Client: What is the target?

Consultant: It is a 4Fe-4S binding protein from Parasutterella, or possibly one domain of it. The site spans the edges of strands near its N-terminus, a neighbouring helix and several loops.

Client: My binder is an 85-residue minibinder.

The target sequence is: PCVTVKTFDITGNVEVPETDLSGFDFVVFGAPVYAGRIPACSVDRFKKMKGSGTPCALVLTYGNRAYEDATRELGDIAEANGFRIKGVATMASQHTYGQIQLGRPNKDDIAELQEFYFHMLAKAEEPETVIPPGNYPYKVVETKAKFKPTTNGNCLACGMCIRDCPVGAIEEDIKTVNDNCIGCMRCVKNCPMKAKSVVADAFSDFEKLLSERLKNRKENEFFV

The starting binder is: QSPGSILGRIDRAIAKLAEKAKDKEKAKEDAELLQSLKDAALFIAEDTLGPESQTVVAEKNEPPKTPEEVLQMARVTRKVLEELQ

Predicted structure:
């Protein structure tokens, strides 16, 4: 006997079909935090995931500042879609901007999350649920990016960034980033040739400020 | 991993069950189940911590279990975690 795991990656520029997860024994919703919310583009995608009293956990990754209302927001979607929330993990990780928490998540973070999952499995069949932290109505956030990446000469024109952009902001020429951009910097972080970057004095000043303000490590938190 | 952590406690439980497995078929089955659960937990943790990723990770027992088998798995897991408190 064994336990098998299936992963549904819903980040990229793809249509997410209605997906019935009621045949699974436990489900985990994982999302990044942008300005204290889950990404606006993720809301309708998570809403496609349906359960029928299915136990779940929420895992929110945030760049060492604050997860704020993101935990409540994701939780509300899960509950509306038939999931019973058994726990919430907020995992401090490398920030989108600046030199903050480089190398996070690390092996210690993974071990803490493994312990959390065993706790979740031990109580999955129990009726009690967890109320995620955060407030409703959710914090109002600006979704339009203030800083957009540009493409340098290292680019191999592989198109990975177009496919993987969560909002379809990267045009077919690979170099043009349109106004749908949300500033998540996924394309910067994931480019194998390091061809994407933000080059602006104001952005460099902003990164320096954030790096200083957020240099002290925050601990992962678990709501069980 | 710290000696008091849940993972450390599970590793010691797996070792004790594996020692007993030499003499008992049930202990062998329990050790195999706990190892499978530990491996799945690592896989889940790695998949949910992807950079800037939105994921849904679902787990299922395979092969499918009868209701009686599901209750037995839950009992073993809960008993192990309780004994390791």
């Amino acid at each position: 006997p064994c336990v098998t795991v299936k992963t549904f990656d819903i980040t990229g520029n793809v249509e997410v079909p209605e997906t019935d997860l009621s045949g699974f024994d436990f489900v985990v919703f994982g999302a990044p935090v942008y300005a204290g919310r889950i990404p606006a583009c993720s809301v309708d995608r998570f809403k496609k995931m349906k359960g029928s009293g299915t136990p779940c956990a929420l895992v929110l990754t945030y760049g060492n500042r604050a997860y704020e209302d993101a935990t409540r927001e994701l939780g509300d979607i899960a509950e509306a879609n038939g999931f019973r929330i058994k726990g919430v993990a907020t995992m401090a990780s490398q920030h989108t901007y600046g030199q903050i928490q480089l190398g996070r998540p690390n092996k210690d973070d993974i071990a803490e999350l493994q312990e959390f999952y065993f706790h979740m499995l031990a109580k999955a069949e129990e009726p009690e649920t967890v109320i995620p932290p955060g407030n409703y109505p959710y914090k109002v956030v600006e979704t339009k990016a203030k800083f957009k990446p540009t493409t340098n000469g290292n680019c191999l024109a592989c198109g990975m960034c177009i496919r993987d952009c969560p909002v379809g902001a990267i045009e077919e020429d690979i170099k043009t980033v349109n106004d749908n951009c949300i500033g998540c910097m996924r394309c910067v972080k994931n480019c194998p040739m390091k061809a994407k970057s933000v080059v602006a004095d104001a952005f460099s000043d902003f990164e320096k400020l954030l790096s200083e303000r957020l240099k002290n490590r925050k601990e992962n938190e678990f709501f069980v | 991993q710290s000696p008091g952590s849940i993972l450390g406690r599970i590793d010691r439980a797996i070792a004790k069950l594996a020692e007993k497995a030499k003499d008992k078929e049930k202990a062998k089955e329990d050790a195999e189940l706990l190892q499978s659960l530990k491996d799945a937990a690592l896989f889940i943790a790695e998949d949910t911590l992807g950079p800037e990723s939105q994921t849904v990770v679902a787990e299922k027992n395979e092969p499918p279990k009868t209701p009686e088998e599901v209750l037995q798995m839950a009992r073993v897991t809960r008993k192990v975690l309780e004994e390791l408190q």

How do they fit together?

Consultant: The binder's three helices lie mainly against the target helix bearing Gln114, Tyr117 and Phe118, while its single strand pairs with target backbone on both sides. All structures and effects on binding here are computed, not measured. Each variant is compared with the parent sequence, meaning the best design so far.

Client: What happens when the binder takes the swaps Ala45Met and Ser53Asp?

Consultant: Predicted affinity falls. In the parent sequence, Ala45 in the second helix touches target Leu113, and Ser53 in the following loop hydrogen-bonds to target Arg186. Aspartate might seem to suit arginine, and methionine may be too long, but the variant cannot be placed reliably, so neither idea can be checked.

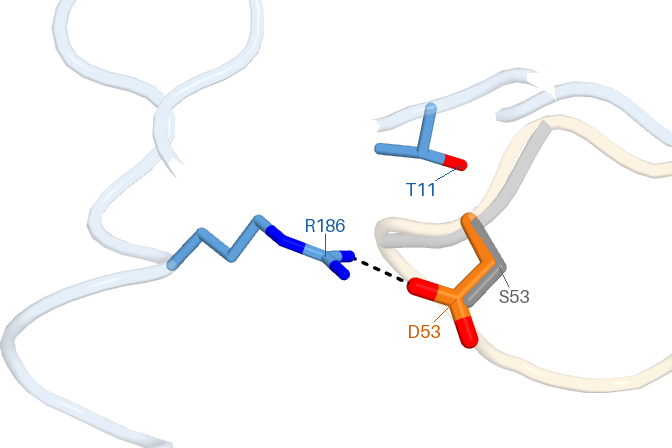
Ser53Asp near target Thr11 and Arg186, with the old side chain gray, the new one orange and target residues blue. Each close-up shows one of several predicted models, with close polar atoms joined by dashes; the description keeps to bonds found in a majority of the models.

Client: And Thr48Trp with Arg78Tyr?

Consultant: That pair is predicted to weaken binding, and its position on the target is uncertain. Binder Thr48 fits against target Val28 and Val59 and hydrogen-bonds to Tyr117; tryptophan could overcrowd that space. Tyrosine also cannot reproduce the salt bridge from Arg78, in the third helix, to target Glu126.

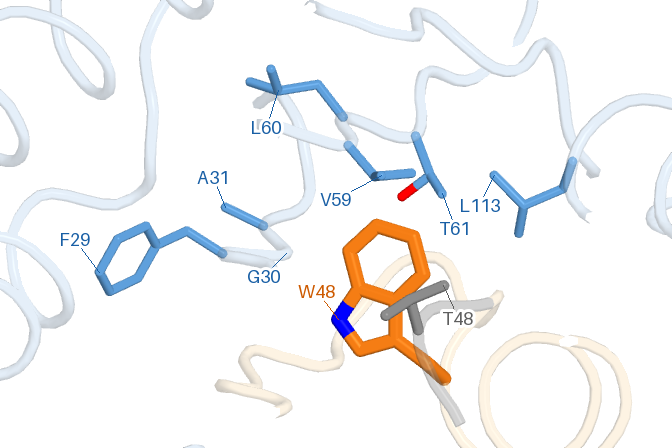
Thr48Trp among target residues including Gly30, Val59 and Leu113.

Client: How about Leu42Met and Ala58Glu?

Consultant: The calculation disfavors them and finds no dependable arrangement. Binder Leu42 rests against target Gln114. Ala58, in the strand, pairs with the backbone of target Lys6 and touches Phe24, a greasy neighbour that may suit a charged side chain poorly.

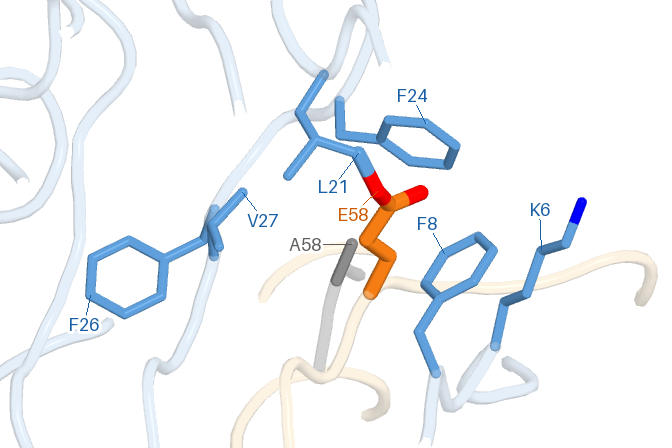
Ala58Glu near target Lys6, Phe8, Phe24 and Phe26.

Client: What do Glu69Thr and Arg75Lys do?

Consultant: Predicted affinity rises, so both enter the parent sequence. These third-helix positions have no lasting contact with the target before or after, and binder Lys60 even loses a hydrogen bond to target Thr4. The contacts do not explain the gain.

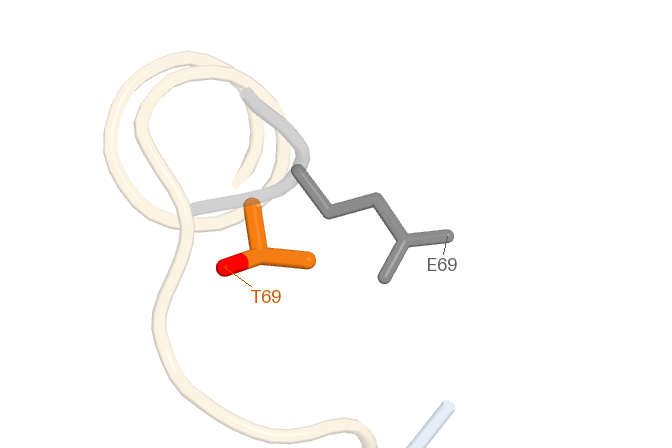
Glu69Thr, with no target residue close enough to draw.

Client: Suppose I add Leu42Ile and Lys75Glu.

Consultant: They are predicted to strengthen binding greatly, and both carry forward. Ile42 only grazes target Gln114, where leucine rested firmly, and position 75 still has no stable contact. The gains lie in the binder's first helix: Ile6 reaches target Gln114 and Phe118, and Arg9 forms a salt bridge with Glu115. Meanwhile, binder Phe43 and Ile44 lose target Val5 and Val28, respectively. The helices may settle differently, though neither swap can be credited alone.

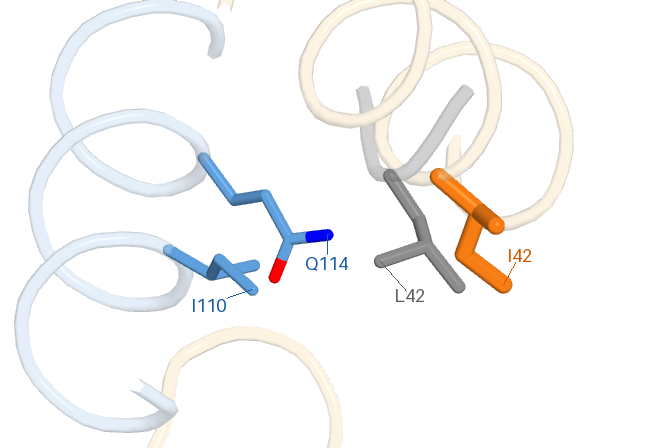
Leu42Ile beside target Ile110 and Gln114.

Client: What about Leu37Ile with Leu84Trp?

Consultant: This variant is far inferior by the score. Binder Leu37, in the second helix, spans target Val3, Phe118 and Leu121, whereas isoleucine misses Val3. Binder Ala40 and Ala45 also lose target Tyr117 and Gln114, respectively. Leucine's shape may matter here, although Trp84, despite making no consistent target contact, could contribute.

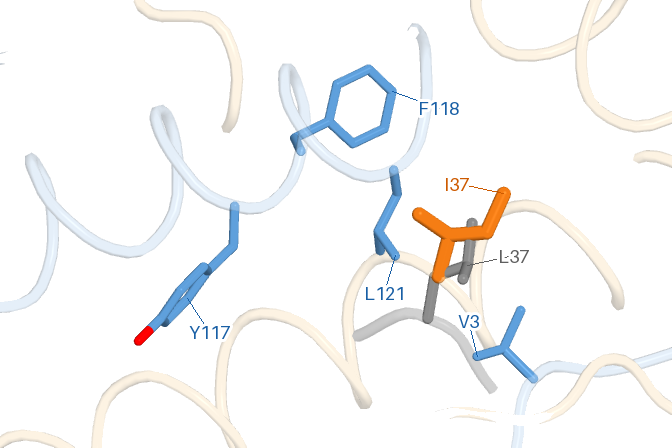
Leu37Ile with target Val3, Tyr117, Phe118 and Leu121.

Client: How do Ser36Gly and Ser53Asn fare?

Consultant: Predicted affinity falls sharply. Binder Ser36 touches target Cys2 and hydrogen-bonds to the backbone of Val3. Glycine lacks the hydroxyl, only brushes Val3 and may loosen the helix. Asn53 keeps the hydrogen bond to target Arg186, but the backbones of binder Pro51 and Glu52 lose theirs, so the loop may suffer too.

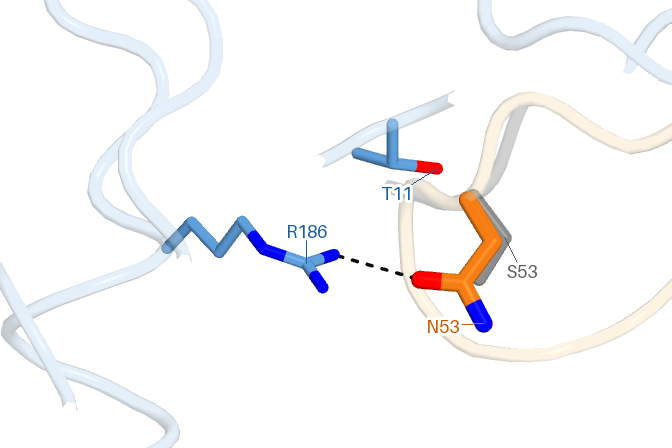
Ser53Asn near target Thr11 and Arg186.

Client: And Ser36Gln with Glu59Val?

Consultant: They are strongly disfavored by the calculation, with no trustworthy placement. In the parent strand, Glu59 pairs with the backbone of target Asp25 and Phe26, lies against Val3 and Phe26, and hydrogen-bonds to Tyr117. Valine suits strands but has no polar tip for that last bond. Glutamine may also be too long to replace serine beside the target backbone.

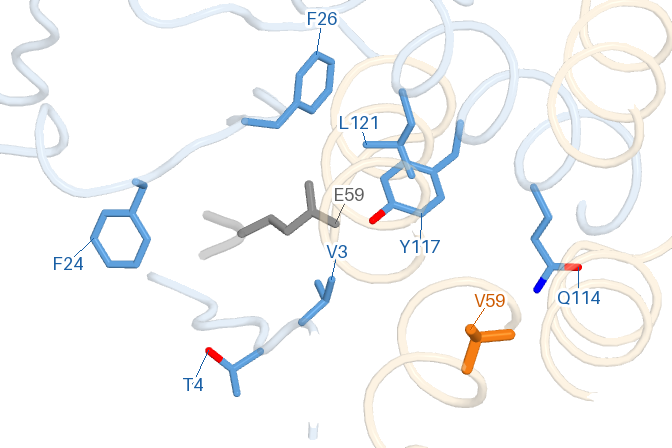
Glu59Val, laid onto the earlier design's pose, near target Val3, Phe26 and Tyr117.

Client: What is the prediction for Ser36Met and Thr55Arg?

Consultant: Much weaker predicted binding. Met36 touches target Cys2 and Val3 but gives up serine's hydrogen bond, and nearby binder Leu33 and Leu37 lose their contacts with those residues. In the strand, Arg55 merely keeps threonine's backbone pairing with target Gly30. Binder Glu59 also ends up near the like-charged target Asp25, a possible further cost.

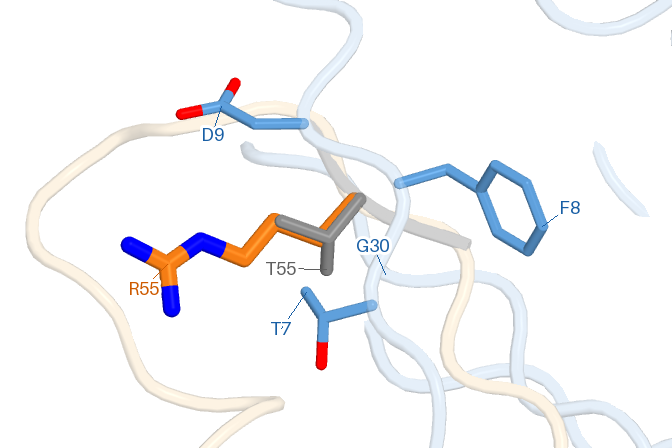
Thr55Arg beside target Thr7, Phe8, Asp9 and Gly30.

Client: What if I use Ser36Glu and Arg78Glu?

Consultant: Predicted affinity drops steeply, and the binding mode is unresolved. Binder Arg78 has no persistent target contact in this parent, while Ser36 has its bond to target Val3. Every replacement of Ser36 belongs to a disfavored variant, which suggests that a small hydroxyl suits the spot, though each comes with a second swap.

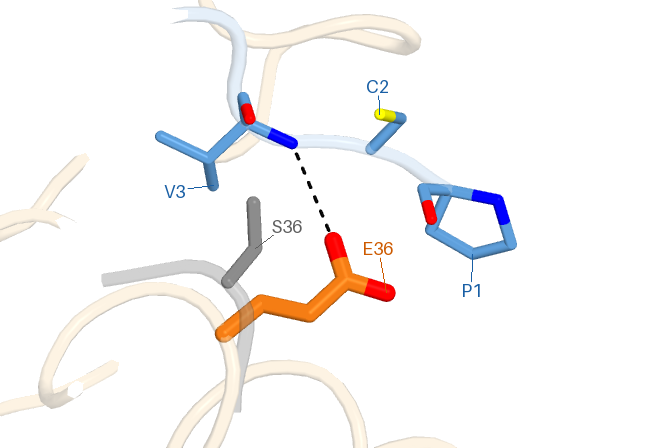
Ser36Glu near target Pro1, Cys2 and Val3.

Client: How does Ile44Leu do alongside Gln54Ile?

Consultant: The variant is inferior by the score, although both side chains gain contacts. Leu44, in the second helix, adds target Leu121 to Tyr117. Ile54, in the loop, keeps glutamine's contacts with target Ile10, Thr11 and Ser42 and adds Pro39 and Phe46. However, binder Arg9 loses its salt bridge to target Glu115, and binder Leu33 and Ser36 stop resting against target Cys2. Those losses may outweigh the extra hydrophobic contact.

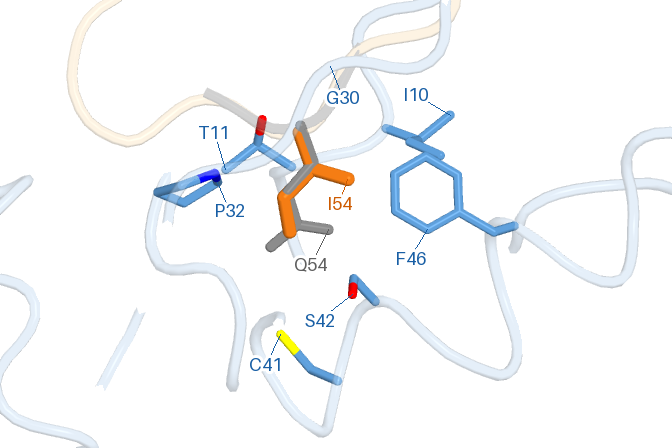
Gln54Ile among target residues including Ile10, Thr11, Ser42 and Phe46.

Client: What about Glu52Met and Val56Ile?

Consultant: The calculation strongly disfavors them and cannot position the binder with confidence. Binder Glu52, in the loop, hydrogen-bonds to target Tyr34 and Thr96 and forms a salt bridge with Lys189, roles that methionine cannot fill. Val56, in the strand, nestles among target Phe8, Phe29, Phe46 and Met49, where even one more carbon might be too much.

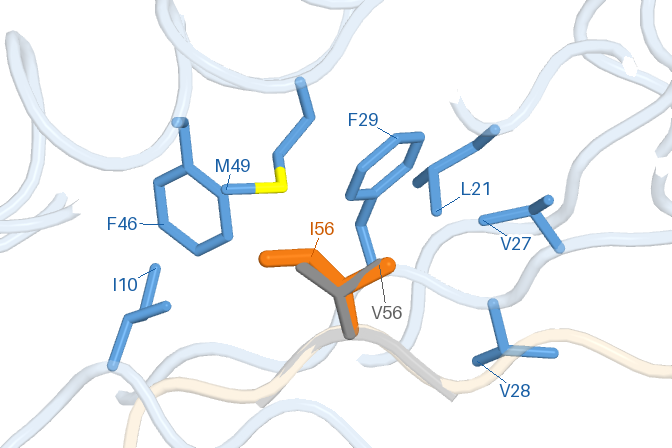
Val56Ile with target residues including Phe29, Phe46 and Met49.

Client: And Gln54Phe with Glu59Val?

Consultant: They are predicted to weaken binding greatly, leaving no reliable pose. Valine again removes the group that hydrogen-bonds to target Tyr117. Phenylalanine puts a rigid ring where flexible Gln54 lies along target Ile10, Thr11 and Ser42. Either could be responsible.

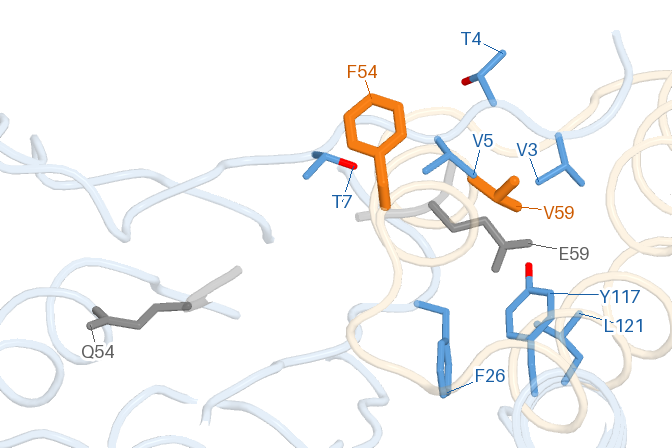
The Gln54Phe and Glu59Val variant, laid onto the earlier design's pose, with target residues including Val3, Phe26 and Tyr117.

Client: How do Leu7Met and Ala40Lys compare?

Consultant: By the score they are far inferior, and the modelled complex is uncertain. Binder Leu7, in the first helix, touches target Gln114, and Ala40, in the second, sits against target Tyr117. Methionine is a fairly mild change, whereas a long, charged lysine may not fit where a methyl group meets that ring.

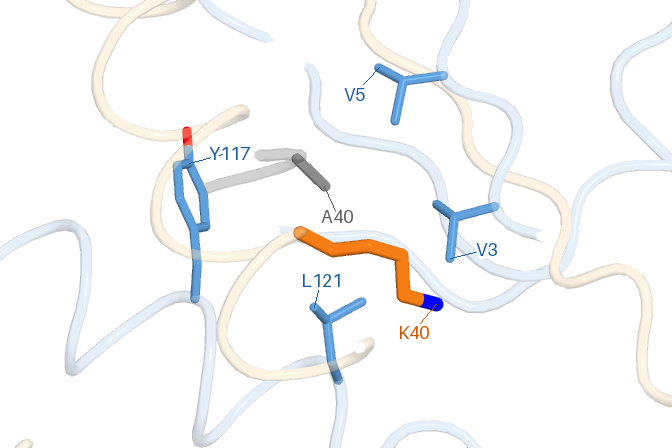
Ala40Lys near target Val3, Val5, Tyr117 and Leu121.

Client: What happens with Leu37Glu and Glu59Gln?

Consultant: There is a large fall in predicted affinity. Glu37 brings a charge against hydrophobic target Phe118 and Leu121 and, like isoleucine earlier, misses Val3. Gln59 keeps the backbone pairing and the bond to target Tyr117 but no longer rests against Phe26. In the binder's first helix, Ile6 loses target Gln114 and Phe118, and Arg9 loses its salt bridge. The charge at 37 is a plausible cause, but it is not isolated.

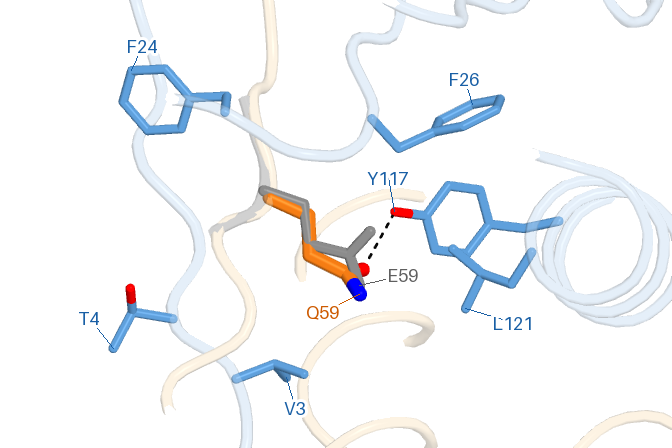
Glu59Gln beside target Val3, Phe26 and Tyr117.

Client: Suppose the swaps are Ala58Phe and Thr77Leu.

Consultant: That variant is heavily disfavored by the calculation, with no convincing placement. Both glutamate and phenylalanine at 58 accompany losses, so space beside target Phe24 may be limited. Binder Thr77, in the third helix, touches target Phe118, Leu121 and Ala122; leucine matches their chemistry but may be too long.

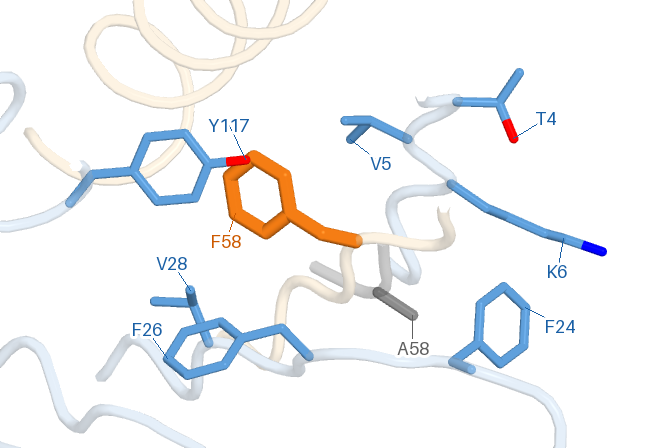
Ala58Phe, laid onto the earlier design's pose, near target Lys6, Phe24 and Phe26.

Client: What about Ile6Leu and Leu81Phe?

Consultant: Predicted affinity falls a long way, and the pose is again in doubt. Binder Ile6 lies against target Gln114, Glu115 and Phe118, and Leu81 against Phe118 and His119. Both swaps remain hydrophobic, so shape may be the problem around Phe118.

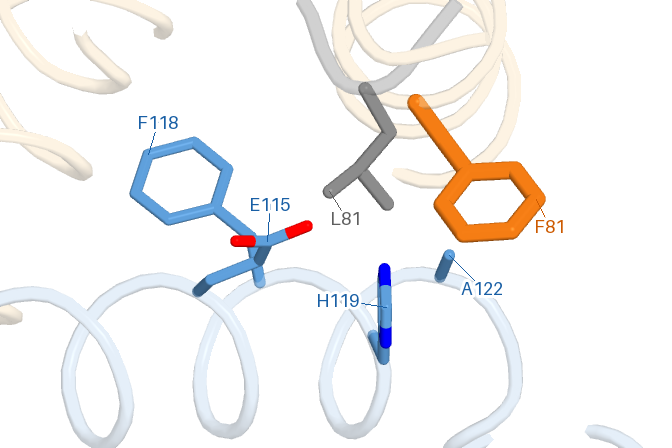
Leu81Phe with target Glu115, Phe118, His119 and Ala122.

Client: And Glu32Tyr with Thr77Val?

Consultant: They are predicted to strengthen binding, and both are kept. In the second helix, Glu32 has no regular target contact, whereas Tyr32 rests against target Pro1 and Cys2. Val77 retains threonine's contacts with target Phe118, Leu121 and Ala122, trading a hydroxyl for a methyl at nearly the same size, which plausibly suits that hydrophobic patch. Binder Ser36, Phe43 and Thr48 also gain contact with target Val3, Val5 and Gly30, respectively. Either swap, or both, could account for the gain.

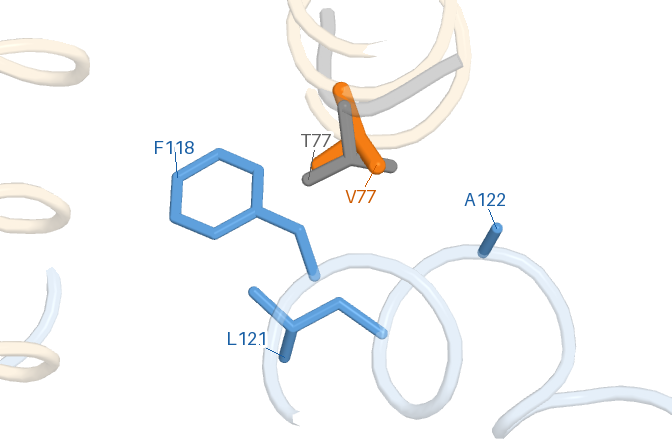
Thr77Val against target Phe118, Leu121 and Ala122.

Client: Which design is best overall?

Consultant: The one carrying Glu32Tyr, Leu42Ile, Glu69Thr, Arg75Glu and Thr77Val. It is far superior to the start by the score, and its interface is predicted with confidence.

Its sequence is: QSPGSILGRIDRAIAKLAEKAKDKEKAKEDAYLLQSLKDAAIFIAEDTLGPESQTVVAEKNEPPKTPETVLQMAEVVRKVLEELQ

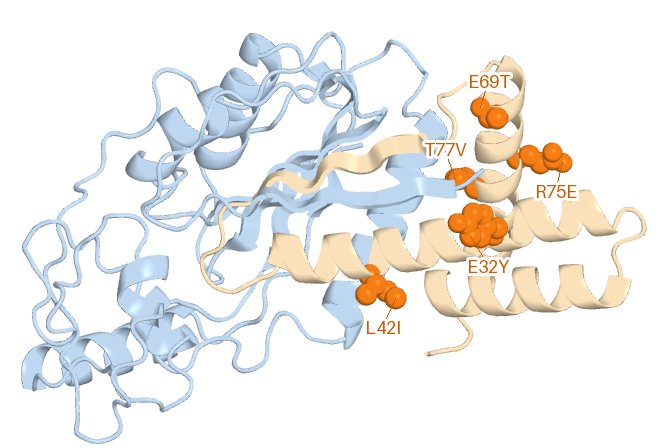
The whole final complex, with the target pale blue, the binder pale orange and side chains that differ from the start as orange spheres.

Client: So what does this target want from a binder?

Consultant: The predictions favor a strand paired with target backbone on both sides, with binder Val56 in the hydrophobic pocket, a small Ala58 beside target Phe24, and Glu59 reaching target Tyr117. In the loop, they favor keeping polar Glu52, Ser53 and Gln54, with the glutamate meeting target Lys189 and the serine meeting Arg186.

Around target Phe118, they favor closely fitted aliphatic side chains: binder Ile6, Leu37, Val77 and Leu81. Along the second helix, they favor compact Ala40, Ala45 and Thr48, Ile42 near target Gln114, the Ser36 hydroxyl for target Val3's backbone, and Tyr32 against the target's N-terminus.

They disfavor added bulk at snug positions, charges against hydrophobic patches and the loss of polar anchors, and extra contacts alone do not guarantee a predicted gain. Because the swaps come in pairs, each single-position preference remains an inference.